# Minibinder variants against a death-on-curing family toxin

The target is a type II toxin-antitoxin system death-on-curing family toxin from Microbacteriaceae.

Target sequence: MTAFLSVEQVIAFHDEHSDAPLRDRGRLEAAVMRPQAEFGGVFAHPTLWAQAAALLHGIDRAQAFADGNKRTAWTSVVVFLAANGFALRLSQQEMFAFMKDVGSGAAGDVPEIALWLFEHAVPA

Starting binder sequence: SISFPEFLKIVVPKALRVVRTIREKRQRGELLDLTREERVKIVVDEVTRQVGRPLNPRETRVLQNVAHGFLFHDDVPEIMQ

All structures and binding effects here are computed, not measured, and may be mistaken.

## The end of helix 3

Design 1 makes p.Phe72Leu + p.Ile79Gln in binder helix 3, where Phe72 rests against target Met95 and Ile79 has no stable target contact. The modelled interface improves, and this becomes the running best. Leu72 touches target Leu90, Gln92 and Met95, with a backbone hydrogen bond to Gln92, while binder Asp74 gains a salt bridge to target Arg71. Binder Gln79 stays unengaged. Leucine may fit this patch better, although neither mutation is tested alone.

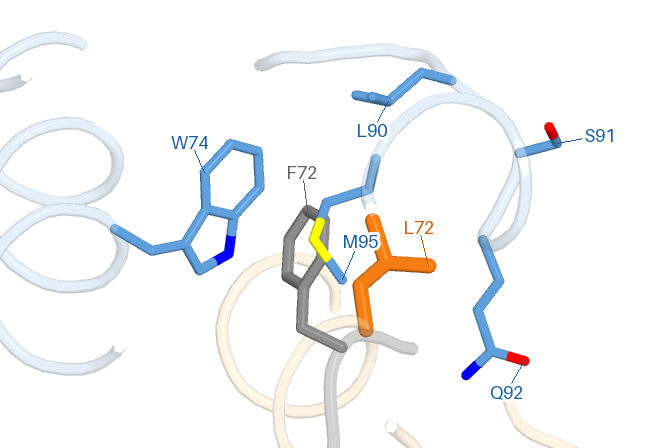
Binder p.Phe72Leu is shown near target Leu90, Gln92 and Met95 (blue), with the old side chain (gray) overlaid on the pose of the new one (orange). These views use one predicted model apiece and draw its polar contacts as dashes; the text counts only contacts that most of the models share.

## The middle of helix 1

Design 2 applies p.Leu16Tyr to a leucine lying against target Phe13, Glu16 and Thr75. It is predicted to impair binding severely. No reliable pose emerges, possibly because the site cannot hold a larger, hydroxyl-bearing ring.

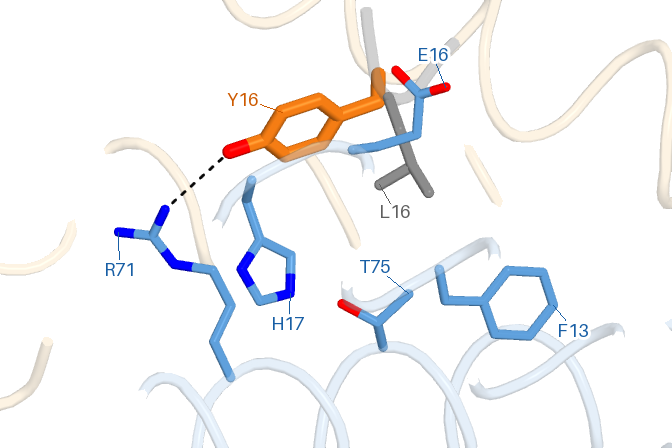
Binder p.Leu16Tyr appears with target Phe13, Glu16 and Thr75.

In design 3, p.Val12Tyr replaces a valine that touches target Phe13 and Val79. The modelled interface deteriorates sharply. The binder cannot be placed with confidence, which suggests that tyrosine overfills a small hydrophobic space.

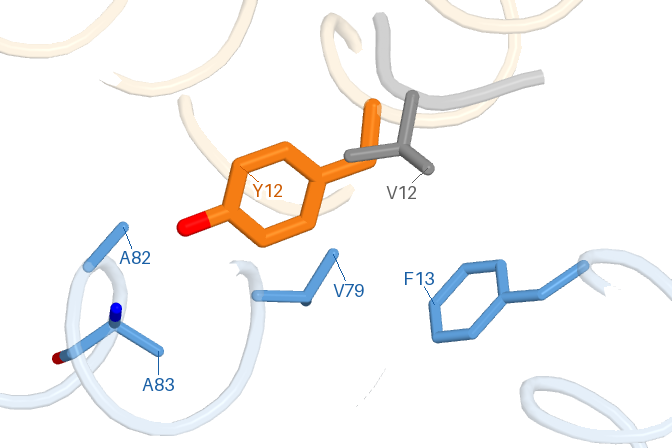
Target Phe13, Val79, Ala82 and Ala83 accompany binder p.Val12Tyr.

Design 4 combines p.Leu16Arg + p.Leu72Ile. Binder Leu16 meets target Phe13, Glu16 and Thr75, and binder Leu72 meets target Leu90, Gln92 and Met95. Predicted binding is much poorer, with no dependable pose. Burying arginine's charge is a plausible cost, but the isoleucine could contribute too.

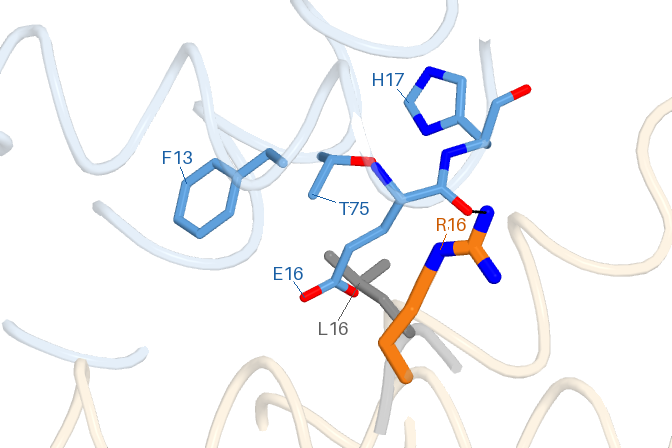
Binder p.Leu16Arg is drawn with target Phe13, Glu16, His17 and Thr75.

Design 5 carries p.Arg20Asp + p.Gln81Arg. Binder Arg20 touches target His17 and hydrogen-bonds to the backbone of target Glu16, whereas the binder's terminal Gln81 has no lasting partner. The pair is predicted to impair binding greatly and leaves the pose uncertain. Aspartate may be repelled by this acidic stretch of the target, though its effect is not isolated.

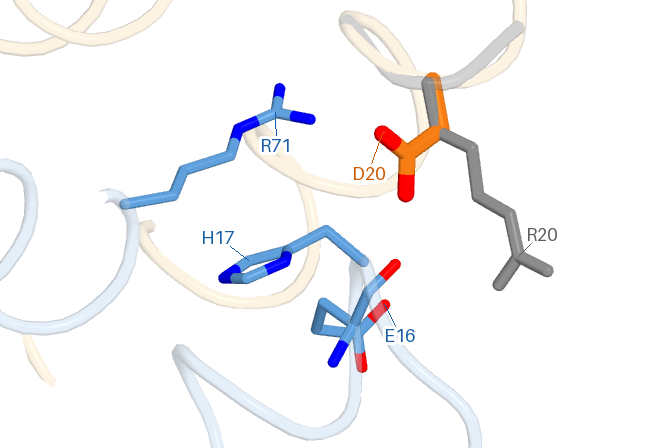
Binder p.Arg20Asp appears beside target Glu16, His17 and Arg71.

## Helix 3 near target Arg71 and Thr75

Design 6, p.Phe70Tyr, adds a hydroxyl to a ring that contacts target Thr75, Val78 and Val79. The modelled interface deteriorates. Tyr70 retains only target Thr75, and the salt bridge from binder Asp74 to target Arg71 disappears. The polar group probably suits this largely nonpolar surface poorly.

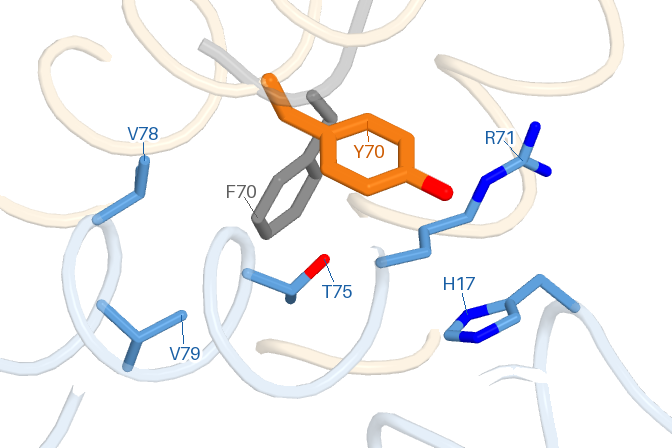
Binder p.Phe70Tyr is shown with target Thr75, Val78 and Val79.

Design 7 introduces p.Pro77Glu at a helix 3 proline with no consistent target contact. The modelled interface improves greatly, making this the running best. Glu77 forms a salt bridge with target Arg71, and binder Val62, His68 and Leu72 gain contacts with target Ala82, Gln92 and Met99, respectively. Both charge pairing and the removal of a helix-disrupting proline may help.

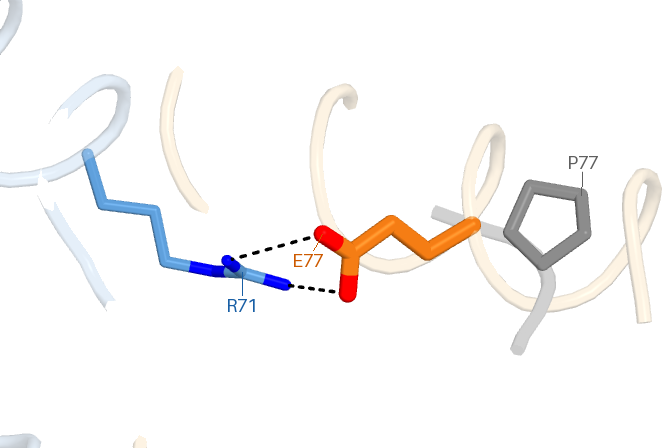
Binder p.Pro77Glu appears with target Arg71, the old binder overlaid on the new pose.

## The shared face of helices 1 and 3

Design 8 pairs p.Leu16Phe + p.Arg36Ala. Binder Leu16 sits against target Phe13, Glu16 and Thr75, while Arg36 in binder helix 2 grazes target Gln92. The combination is predicted to impair binding severely. Phe16 keeps only target Glu16, and binder Leu8, Pro13 and Arg20 lose contacts, despite some gains on helix 3. As with tyrosine, the ring may be too bulky, although the loss of Arg36 could also matter.

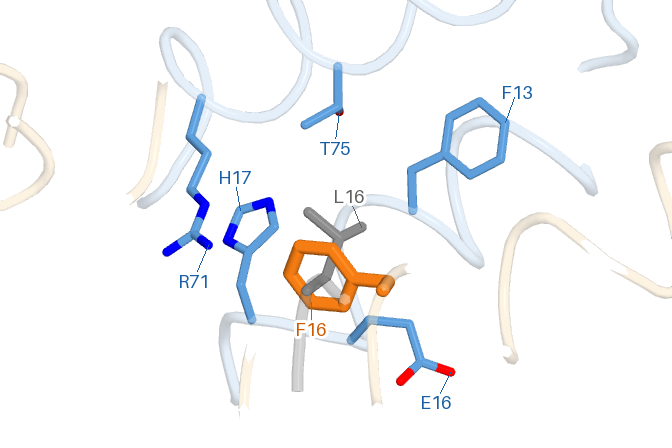
Target Phe13, Glu16 and Thr75 are drawn with binder p.Leu16Phe.

In design 9, p.Arg20Lys alters an arginine that now touches target His17 and forms a salt bridge with target Asp19. Predicted binding is essentially unchanged, so the running best stays. Lysine preserves both interactions, suggesting that either positive side chain serves.

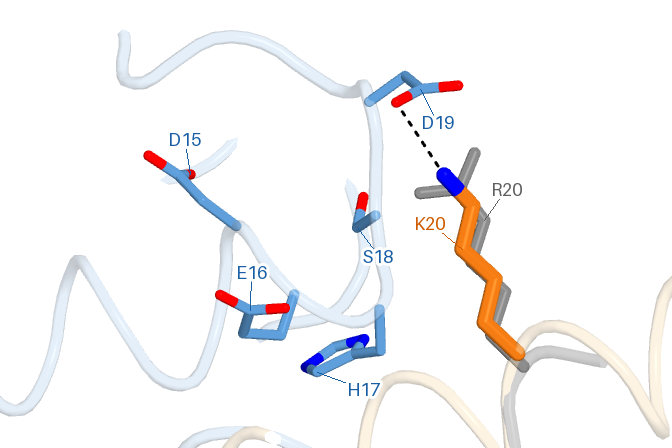
Binder p.Arg20Lys is shown near target His17 and Asp19.

Design 10 makes p.Val66Glu + p.Phe70Tyr. Binder Val66 contacts target Val78 and has a backbone hydrogen bond to target Trp74; binder Phe70, in the current model, lies against target His17 and Arg71. The modelled interface deteriorates markedly. The binder adopts a different pose, with Glu66 hydrogen-bonded to target Ser6 and Tyr70 against target Gln9 and Ala12. A charge on the hydrophobic face may compound the cost of tyrosine alone.

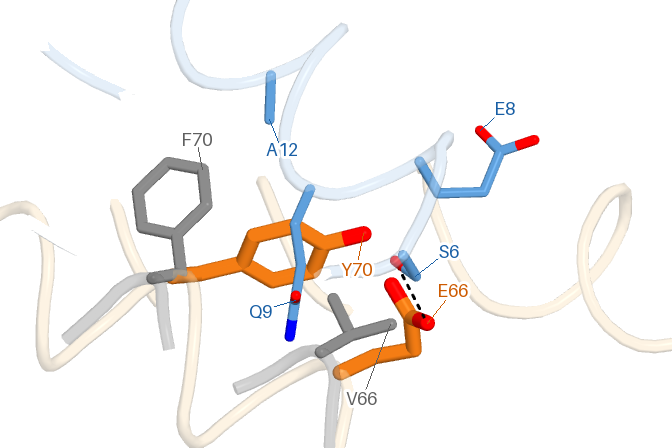
Binder p.Val66Glu + p.Phe70Tyr appears with target Ser6, Gln9 and Ala12, the old binder overlaid on the new pose.

Design 11, p.Leu72Val, shortens a side chain that currently meets target Met95, Phe96 and Met99. The modelled interface holds steady, and the running best keeps leucine. Valine reaches the same residues, so a smaller aliphatic group appears sufficient.

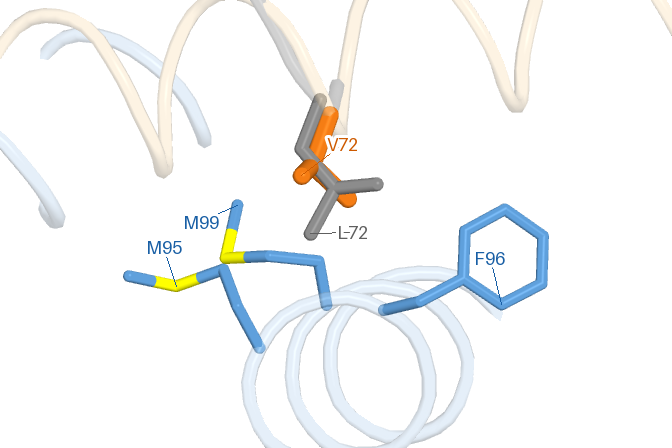
Target Met95, Phe96 and Met99 accompany binder p.Leu72Val.

## Around target Ala82 and Trp74

Design 12 places p.Phe4Ile near the start of helix 1, where phenylalanine touches target Ala82. The mutation is predicted to improve binding and joins the running best. Ile4 only brushes target Ala82 and Ala83, but the pose shifts. Binder Pro5 reaches target Ala3 and Ala83, and binder Asn65 reaches target Ala87, while binder Arg23, Arg58 and Arg61 lose contacts. This exchange does not clearly explain the gain.

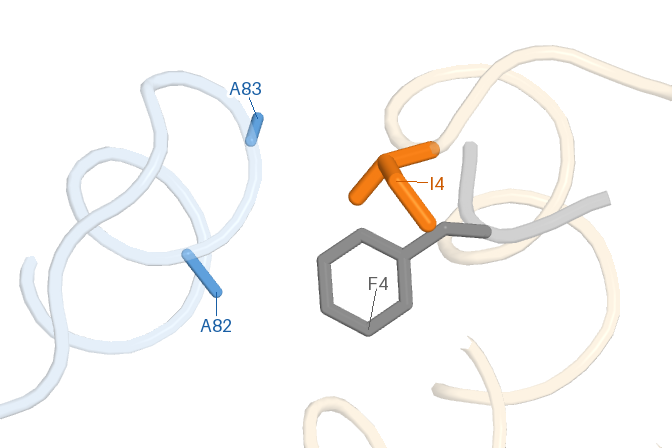
Binder p.Phe4Ile is drawn beside target Ala82 and Ala83.

Design 13 carries p.Leu8Phe + p.Gly69Tyr. Binder Leu8 covers target Val79, Ala82 and Ala83, and Gly69 in binder helix 3 makes a backbone hydrogen bond to target Trp74. A large deterioration of the modelled interface follows. Phe8 loses target Val79, Tyr69 trades its Trp74 bond for contacts with target Val78 and Leu88, and binder Pro5, Asn65 and Val66 lose packing. Either ring might crowd the interface.

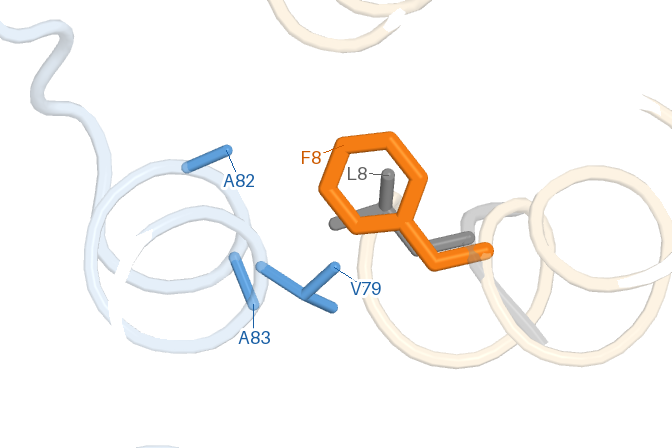
Binder p.Leu8Phe appears with target Val79, Ala82 and Ala83.

Design 14, p.Gly69Leu + p.Glu77Gln, changes the same glycine and the glutamate paired with target Arg71. Predicted binding changes little, and neither mutation is kept. Leu69 retains the backbone bond and adds packing against target Trp74, Val78 and Leu88, while Gln77 merely skims target Arg71 and Met99. New packing may offset the lost salt bridge, or avoiding proline may be what matters most at position 77.

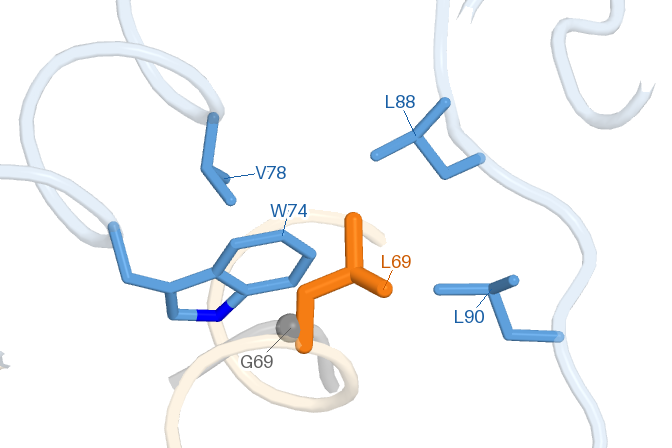
Binder p.Gly69Leu is shown with target Trp74, Val78 and Leu88.

## Helix 1 beside target Glu16

In design 15, p.Arg17Lys replaces an arginine that forms a salt bridge with target Glu16. The prediction is about level with the running best, which stands. Lysine makes only marginal contact with that glutamate, implying that the bridge contributes little.

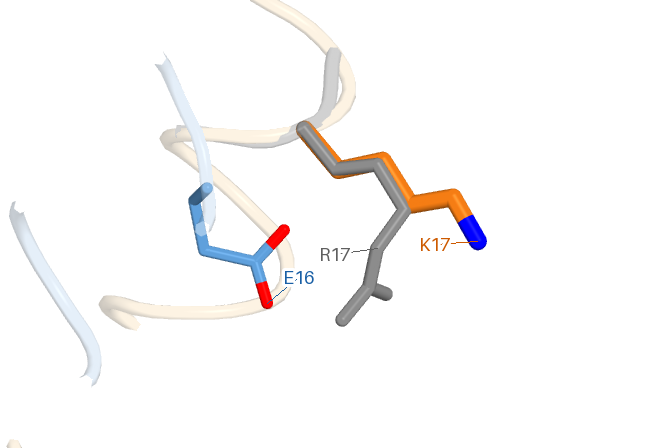
Binder p.Arg17Lys is drawn with target Glu16.

## Helix 3 from Phe70 to Met80

Design 16 applies p.Met80Glu to a methionine resting on target Phe96, Met99 and Lys100. It is predicted to impair binding strongly. Glu80 finds no stable partner, and the pose shifts, rearranging distant contacts. This patch seems to need a hydrophobic side chain, despite the nearby lysine.

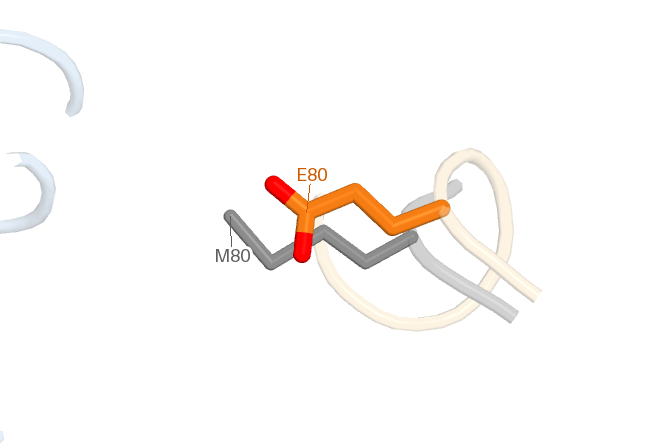
Binder p.Met80Glu is shown with the old binder overlaid on the new pose and no target residue near enough to draw.

Design 17, p.Phe70Leu, removes the ring that now lies against target Thr75, Val78 and Val79. The modelled interface is comparable, and the running best is retained. Leucine touches only target Thr75, as tyrosine does in design 6, so tyrosine's penalty more likely reflects its hydroxyl than the missing valine contacts.

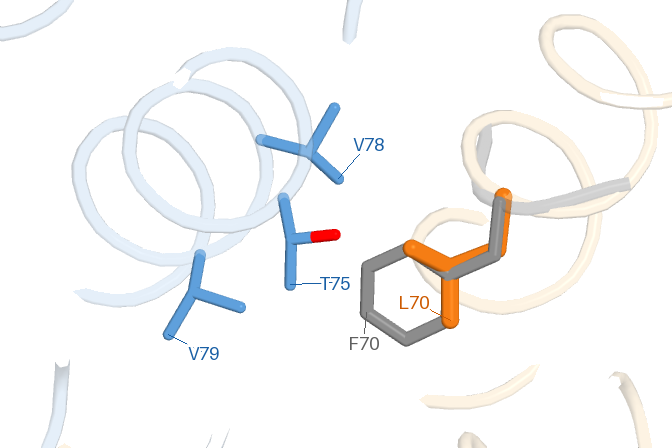
Target Thr75, Val78 and Val79 accompany binder p.Phe70Leu.

Design 18 makes p.Gln79Thr at a glutamine that by now hydrogen-bonds to target Gln92 and touches target Phe96. Predicted binding stays much the same, and the mutation is not carried forward. Threonine scarcely reaches either residue, so these contacts appear dispensable.

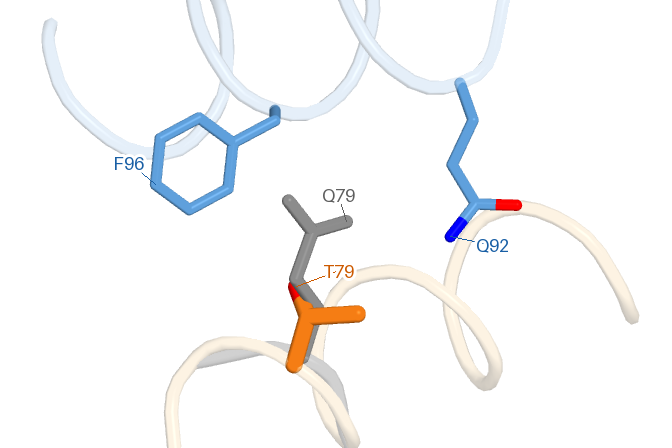
Binder p.Gln79Thr appears near target Gln92 and Phe96.

Design 19, p.Met80Ile, changes the methionine bordering target Phe96, Met99 and Lys100. The modelled interface neither improves nor deteriorates appreciably, leaving the running best in place. Isoleucine keeps just target Phe96, and that nonpolar contact may be enough.

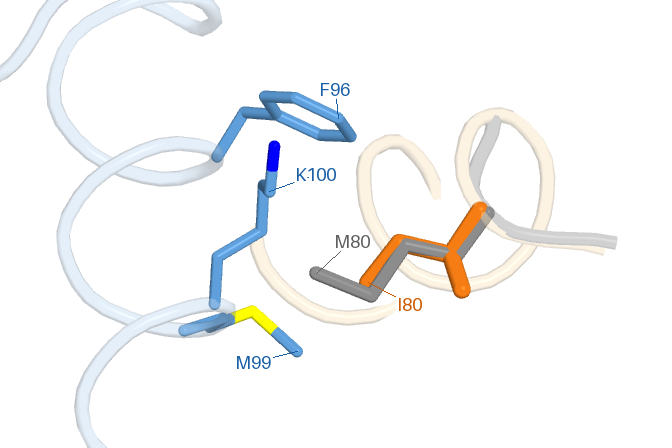
Binder p.Met80Ile is drawn with target Phe96, Met99 and Lys100.

## The whole interface

The overall best is design 12, which carries p.Phe4Ile + p.Phe72Leu + p.Pro77Glu + p.Ile79Gln. Its interface is confidently modelled, and it is predicted to bind far better than the starting binder.

Final binder sequence: SISIPEFLKIVVPKALRVVRTIREKRQRGELLDLTREERVKIVVDEVTRQVGRPLNPRETRVLQNVAHGFLLHDDVEEQMQ

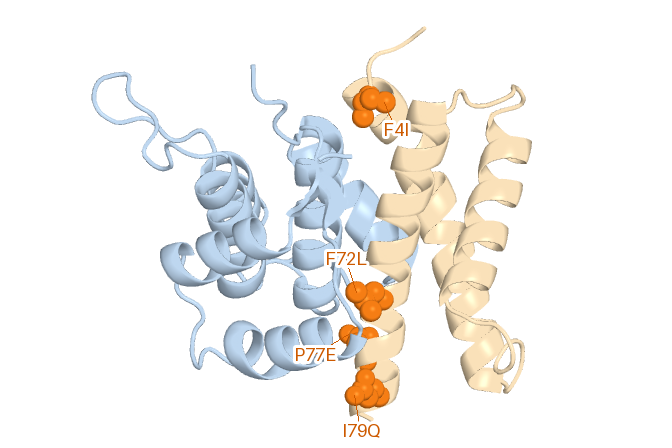
The final complex shows the target in pale blue and the binder in pale orange, with side chains that differ from the start as orange spheres.

The predictions favor a compact hydrophobic face across binder helices 1 and 3. On helix 1, Leu8, Val12 and Leu16 cover the surface around target Phe13, Thr75 and Val79, and isoleucine is preferred to phenylalanine at position 4. On helix 3, Val66 and either phenylalanine or leucine at 70 continue this face. Leucine or valine at 72 and methionine or isoleucine at 80 suit the patch around target Met95, Phe96 and Met99.

At the edges, the models favor arginine or lysine at binder position 20, facing target Asp19, and glutamate rather than proline at 77, joining binder Asp74 opposite target Arg71. Binder positions 17 and 79 tolerate the similar polar side chains tried.

The predictions argue against tyrosine at binder positions 12, 16 or 70 and glutamate at 80. Phenylalanine at 8 or 16, arginine at 16, tyrosine at 69 and acids at 20 or 66 also look unfavorable, although that evidence comes only from paired mutations.